# Redesigning a minibinder against a SpoIIAA-like protein

The target was a SpoIIAA-like protein from Pseudomonadota.

Target sequence: MSVRFTIDHAARFVHAVAEGVCTLKDLEDYLDQIVVQGAMPYRKLWDCSQAKYQYTDADVMEVGARVSVYANMDPRGPIAIVATSPSTIEASLRFANLGGAKRPVKVFSTEAEARRWLFSQPEN

Starting binder sequence: MPQMSKEDIREAMKLARKIFRALVRLFKRKEKGSVSEDDPDYVEVEKLIKELEELAKKNNNKSLKKLVKALEKDVKKLIQ

Predicted complex (target, then binder):
């Protein structure tokens, strides 16, 4: 699995790291875990600085359907994205905004800036 | 928060994956025509959602119960 993550229920915080080739199946598996464990409203730090996304248009449709269902269940917590390449930034924003995003989303080049912004956001 | 065994988490994820794959096929069919209640994917989705509901009840998992309700709502849109 190209996505590793921890869910801190006490802090209501998810730290996820994508490395190598990250498929939309990997994203779906991650999202399913977030839902199953009740972490949709938590703050999320998504570090994809060492990742490349690999996906087809069909993959995007499937992820979109999943996110649409999940977004109607609970408010989504804010997400801070750590990414440096233009293509990774574009893909990350595309996926973060699926399902008509009504949550804060922001991209940073460093984890430190991402964490500072993320924890300045209101909790859900 | 719900505390599920690794096995039950894995089962819930298997069910969710099967449900969403079938839903994508069904919504594509509806976009190009209609979906009947006799469609094998429709029958399968209803069965899988019931299995997911039983897993949610077994584990008293509020998040999965919400997912089941959201999925039931989407399935009903297919036959409208």
């Amino acid at each position: 699995m190209s996505v590793r993550f921890t869910i801190d229920h006490a802090a209501r915080f998810v730290h996820a790291v994508a490395e190598g080739v990250c498929t939309l199946k990997d994203l779906e598996d991650y999202l399913d875990q977030i839902v199953v464990q009740g972490a949709m409203p938590y703050r999320k730090l998504w570090d994809c600085s060492q990742a490349k996304y690999q996906y087809t248009d069909a993959d995007v449709m499937e992820v979109g359907a999943r996110v649409s269902v999940y977004a109607n269940m609970d408010p989504r917590g804010p997400i801070a994205i750590v990414a440096t390449s233009p293509s990774t930034i574009e893909a990350s924003l595309r996926f973060a905004n699926l399902g008509g995003a009504k949550r804060p989303v922001k991209v940073f080049s460093t984890e430190a800036e991402a964490r500072r912004w993320l924890f300045s956001q209101p909790e859900n | 928060m719900p505390q599920m065994s690794k096995e039950d988490i894995r089962e819930a994820m298997k069910l969710a994956r099967k449900i969403f794959r079938a839903l994508v096929r069904l919504f594509k069919r509806k976009e190009k025509g209609s979906v009947s209640e006799d469609d094998p994917d429709y029958v399968e989705v209803e069965k899988l959602i019931k299995e997911l509901e039983e897993l949610a009840k077994k584990n008293n998992n509020k998040s999965l119960k919400k997912l089941v309700k959201a999925l039931e709502k989407d399935v009903k849109k297919l036959i409208q």

All structures and binding effects described here were computed rather than measured.

## 1. L23I, E31M and I79S

After L23I, E31M and I79S, the binder was predicted to hold the target more tightly than the starting design did. Binder positions 23 and 31 lay in helix 1 and position 79 in helix 3, and none made steady contact with the target before or after. The contacts therefore did not explain the gain, nor could any single replacement take the credit. All three were carried forward in the running best.

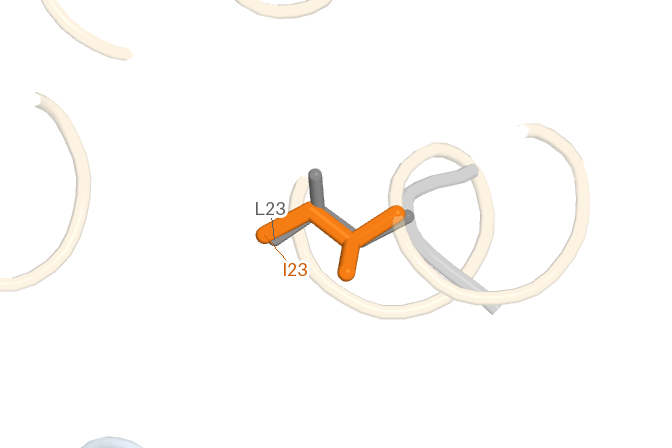
The binder's L23I, with the old side chain gray and the new one orange; target residues, blue in these close-ups, were too distant to draw here. Throughout, dashed lines are the polar contacts of just the one model drawn; a bond that most other predictions lack is treated as absent in the text.

## 2. D74K

In the model, binding after D74K moved upward relative to the running best. The aspartate in binder helix 3 had rested against target V69. Lysine kept that contact and added a hydrogen bond to target S68. Its longer chain probably suited the spot, offering methylenes to the valine while the amino group reached the serine. Binder R17 also no longer sat near the like charge of target K25. D74K was kept.

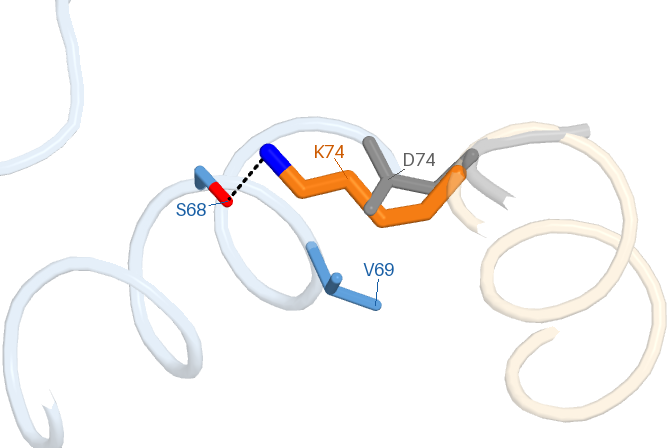
The binder's D74K beside target S68 and V69.

## 3. K14R

With K14R present, the binder's predicted hold on the target stayed about the same. Neither lysine nor arginine at this helix 1 position touched the target consistently, so exchanging one positive side chain for another presumably left the interface as it was. The running best retained K14.

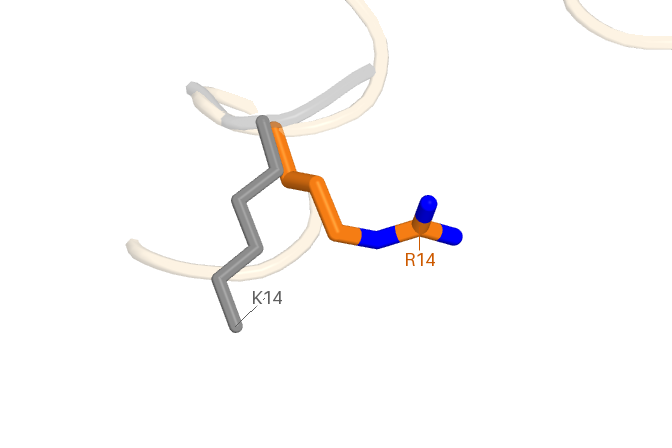
The binder's K14R, with no target residue near enough to draw.

## 4. M4E

The M4E variant was computed to engage the target far less strongly than the running best did. M4, in the binder's N-terminal loop, had leaned on target V36, whereas glutamate found no steady partner. Binder A12 also left V36, binder N61 lost its hydrogen bond to the V36 backbone, and binder M13 left target D29. Binder M13 and S63 settled against V36 instead. A charge was probably a poor match for this hydrophobic spot and disturbed the fit around it. The replacement was dropped.

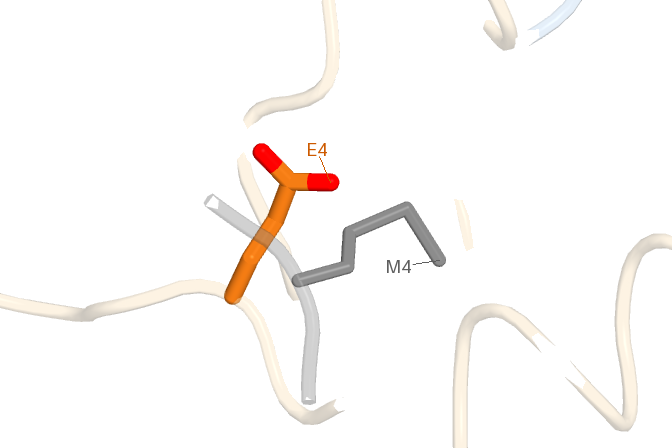
The binder's M4E, with the old binder laid onto the new pose and no target residue close enough to draw.

## 5. S63I, L64Q and K74N

For predicted binding, the combination of S63I, L64Q and K74N was harmful. All three lay in binder helix 3. I63 touched target V36 and G38 but lacked the hydroxyl of serine, and the hydrogen bond to the backbone of target V35 disappeared. Q64 gave up the leucine's contact with V36, while N74 stayed against target V69 without bonding to target S68. Binder M4, M13 and F20 also lost contacts. Any of these losses could have contributed, and the design was set aside.

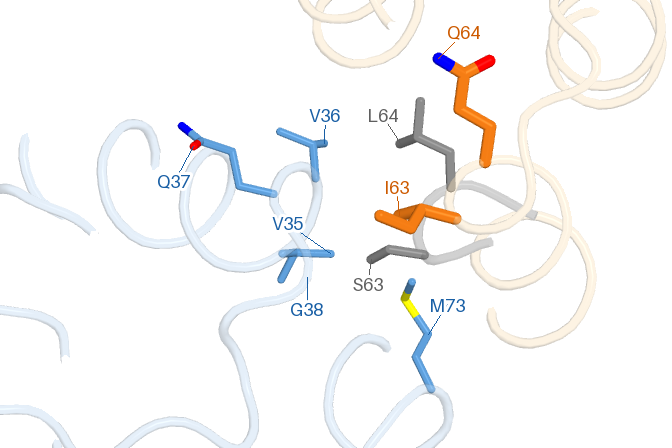
The binder's S63I and L64Q with target V35, V36, Q37, G38 and M73.

## 6. I9F, L67E and L71V

Carrying I9F, L67E and L71V, the binder was expected to bind much less readily. In the running best, I9 of binder helix 1 met target V36 and Q37; in binder helix 3, L67 met target Y70 and M73, and L71 met target V69. The variant could not be placed reliably, so its contacts were unknown. A carboxylate facing tyrosine and methionine was a plausible culprit, but so were the extra bulk at position 9 and the shorter reach at 71. None was kept.

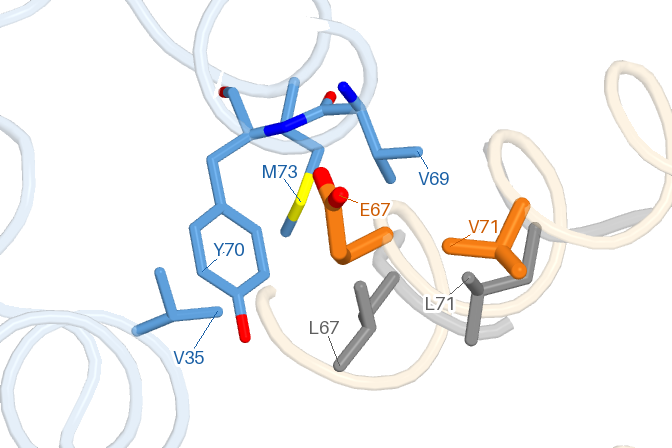
The binder's L67E and L71V, laid onto the earlier design's pose, with target V35, V69, Y70 and M73.

## 7. Q3Y

After Q3Y, the modelled binder held the target about as tightly as the running best did. Glutamine and tyrosine both lay against target H9 from the binder's N-terminal loop, and the ring apparently added little. Binder R17 returned to the vicinity of target K25 with no evident net cost. Q3 stayed.

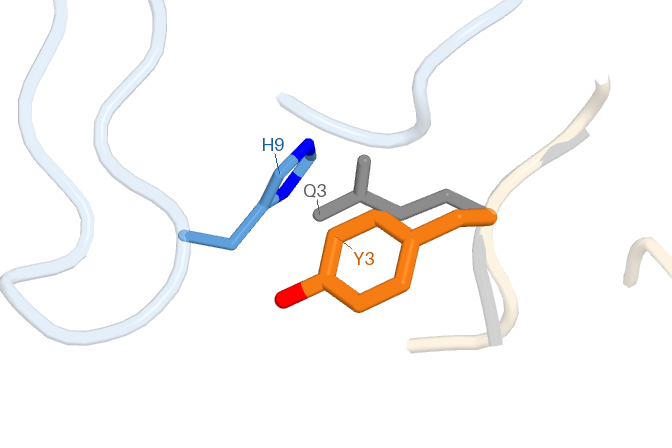
The binder's Q3Y next to target H9.

## 8. F20L

According to the model, binding after F20L moved downward. F20, in binder helix 1, had spread across A65, R66, V69 and Y70 on a target helix, and leucine no longer reached A65. Farther off, binder M4 and N61 let go of target V36, and binder K28 traded its contact with target M61 for a salt bridge to target E62. New contacts from binder M13 and A70 did not make up the difference. Hydrophobicity alone seemed insufficient for a patch that could take a broad ring, and F20 remained.

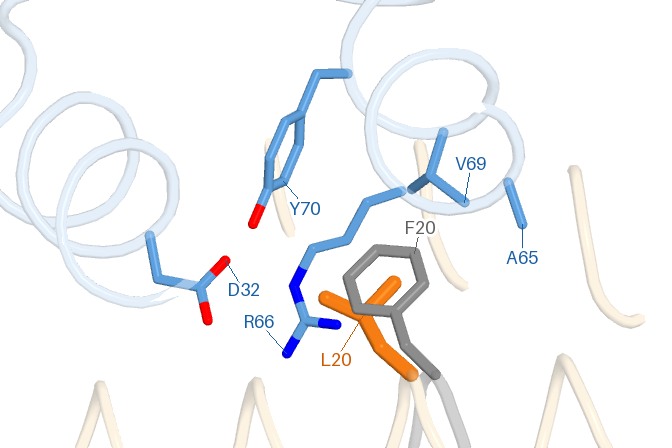
The binder's F20L among target D32, A65, R66, V69 and Y70.

## 9. M13R

With M13R in place, the binder's computed hold loosened. This helix 1 methionine had lain along target D29, D32 and Q33. Arginine kept D29 and Q33 and even formed a salt bridge with D29, but it lost D32. Binder A12 also left target V36, and binder R17 approached target K25. Although the acidic surface looked suited to arginine, the ion pair may not have repaid the lost packing and the cost of stripping water from the charges. M13R was discarded.

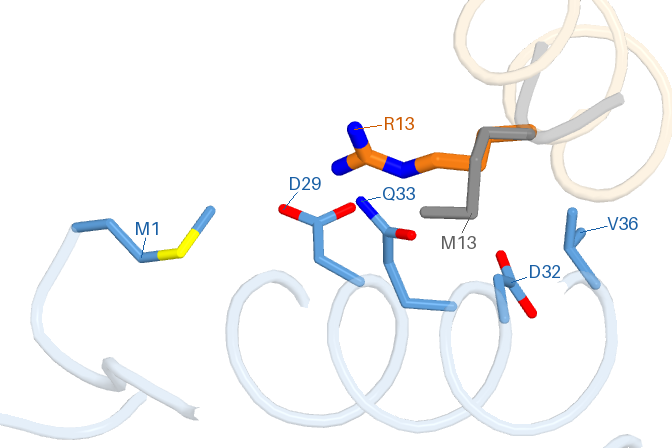
The binder's M13R with target M1, D29, D32, Q33 and V36.

## 10. Q3K

The Q3K variant engaged the target less strongly than the running best in the prediction. Lysine lost the contact with target H9 that both glutamine and tyrosine had made from this binder loop. That contact thus seemed worth something, and a flexible, charged side chain may have preferred solvent. The running best was unchanged.

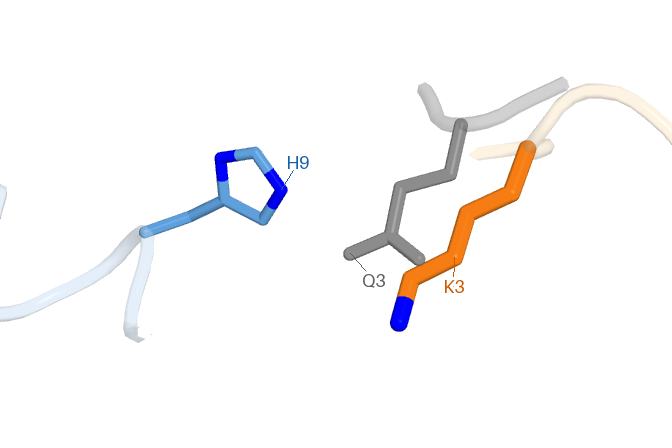
The binder's Q3K and target H9.

## 11. L71K

For modelled binding, L71K was very harmful. The leucine in binder helix 3 had sat against target V69, and with lysine there no dependable arrangement of the complex emerged. Since this replacement came alone, the loss could be traced to position 71. A charge was probably hard to accommodate beside the valine, though it might also have upset the packing of the binder's own helices. L71 was retained.

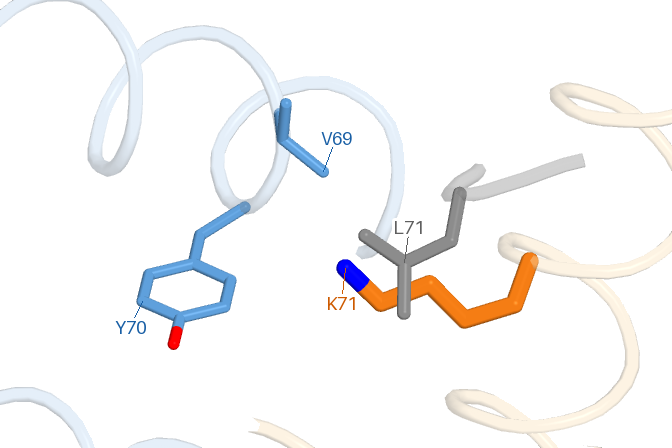
The binder's L71K with target V69 and Y70.

## 12. F20M

Given F20M, the binder was predicted to bind less readily. Methionine still reached target R66 and V69 from binder helix 1 but missed A65 and Y70. As with leucine, binder M4 and N61 lost their hold on target V36 while binder M13 moved against it. The shared pattern suggested that the phenyl ring both covered its own patch and helped seat the rest of the binder. F20M was not carried forward.

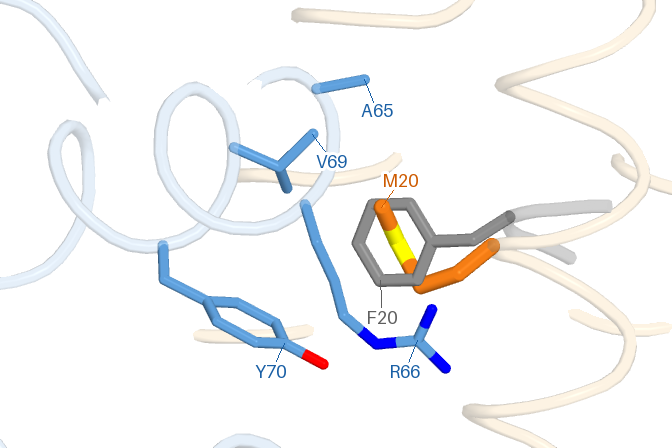
The binder's F20M with target A65, R66, V69 and Y70.

## 13. R17E, F20Q and K66L

After R17E, F20Q and K66L, the modelled binder held on far more loosely than the running best did. In binder helix 1, E17 forfeited the salt bridge to target D29, and Q20 only grazed target R66. In helix 3, L66 gave up the salt bridge to target D74 and merely brushed target M73. Binder M13, K28 and K74 lost contacts too. Reversing a charge beside an acidic surface probably compounded the loss of the ring, but the effects could not be separated. The design was rejected.

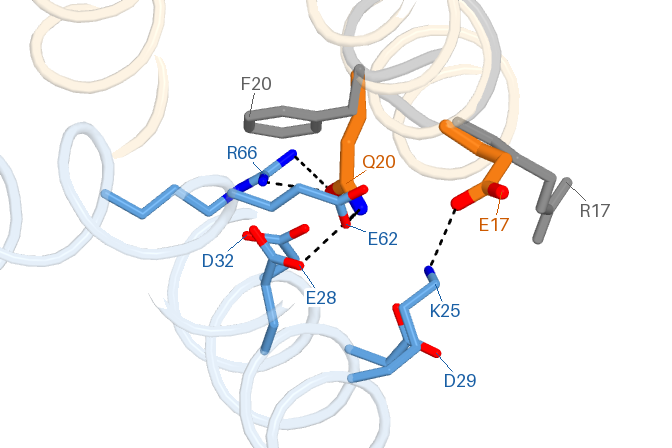
The binder's F20Q and R17E, with the old binder laid onto the new pose, near target K25, E28, D29, D32, E62 and R66.

## 14. L64I, L67K and K74D

In the model, binding after L64I, L67K and K74D moved sharply downward. The original residues in binder helix 3 had linked L64 to target V36, L67 to target Y70 and M73, and K74 to target S68 and V69. The variant's placement was too uncertain to read contacts from. K74D undid an earlier gain, and position 67 had now carried either charge in a design that fared badly. That hinted at a need for a nonpolar residue, although neither charge was tested alone. The running best stood.

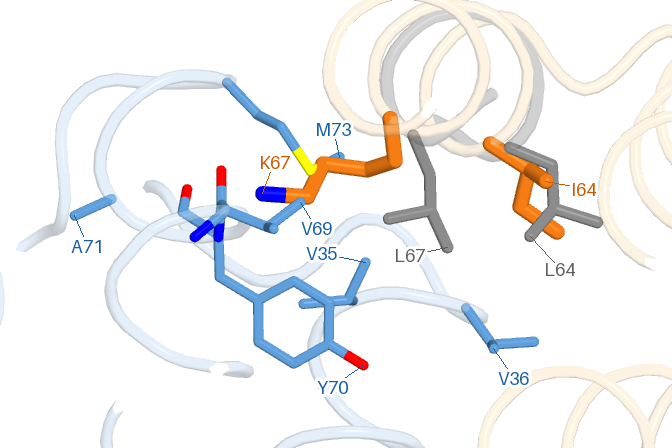
The binder's L67K and L64I, laid onto the earlier design's pose, with target V35, V36, V69, Y70, A71 and M73.

## 15. Q3R, F20Q and K28E

With Q3R, F20Q and K28E present, the binder's predicted grip loosened greatly. In the binder's loop, R3 lost target H9, as lysine had. In helix 1, Q20 kept only target R66 of the ring's former partners, and E28 lost target M61. The earlier replacements at position 20 made F20Q a likely contributor, but its share was not isolated. All three were dropped.

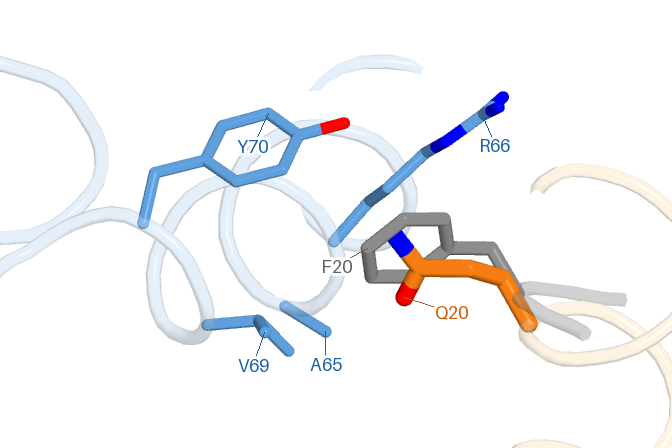
The binder's F20Q with target A65, R66, V69 and Y70.

## 16. A16Q

The A16Q variant was predicted to engage the target far more strongly than the running best did. Alanine, in binder helix 1, had only skimmed target D32 and R66. Glutamine lay against D32 and hydrogen-bonded to its backbone, apparently filling unused space with a polar group of suitable reach. Binder R17 gained a salt bridge to target E28, though it also came near the positive target residues K25 and R66. The gain came despite binder A12 leaving target V36, and binder F20 and L67 leaving target Y70. A16Q was kept.

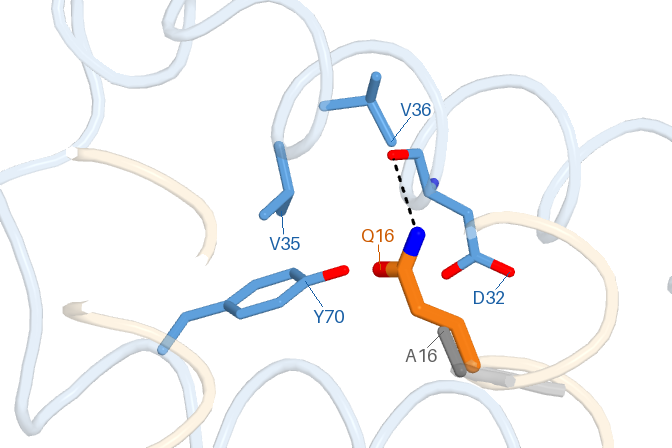
The binder's A16Q with target D32, V35, V36 and Y70.

## What this target wants from a binder

Design 16 was the best overall, combining A16Q, L23I, E31M, D74K and I79S, and was predicted to bind far better than the starting design.

Final binder sequence: MPQMSKEDIREAMKLQRKIFRAIVRLFKRKMKGSVSEDDPDYVEVEKLIKELEELAKKNNNKSLKKLVKALEKKVKKLSQ

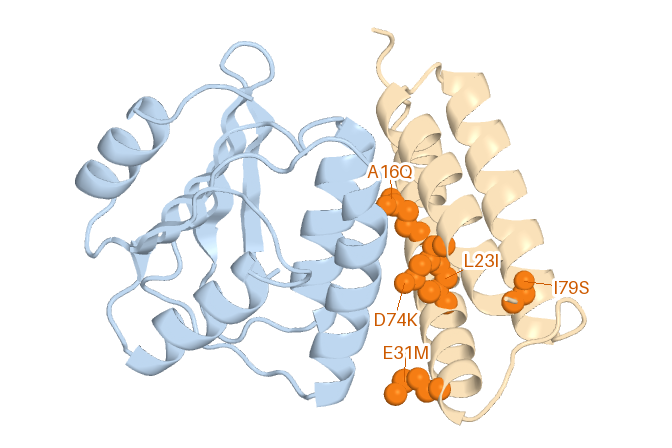
The whole final complex, with the target pale blue, the binder pale orange and the side chains that differ from the start as orange spheres.

Along binder helix 1, the predictions favored glutamine at 16 to reach the backbone of target D32, methionine at 13 along target D29, D32 and Q33, and phenylalanine at 20 over target A65, R66 and V69. Binder R17 and R21 formed salt bridges with the acidic surface of target E28, D29 and E62, although neither arginine was tested alone.

Along binder helix 3, they favored leucine at 71 against target V69 and lysine at 74 reaching target S68. Combined replacements gave weaker support for nonpolar residues at binder positions 64 and 67, a serine at 63 bonding to the backbone of target V35, and a lysine at 66 paired with target D74. In the binder's N-terminal loop, they favored glutamine or tyrosine at 3 and methionine over glutamate at 4, though neither position made a steady contact in the final complex.

The predictions argued against introducing charge at binder positions 3, 4, 13, 71 and probably 67, and against trading the ring at 20 for an aliphatic chain. A new salt bridge did not guarantee better predicted binding. The single replacements that helped each kept a neighbor on the target and added a hydrogen bond.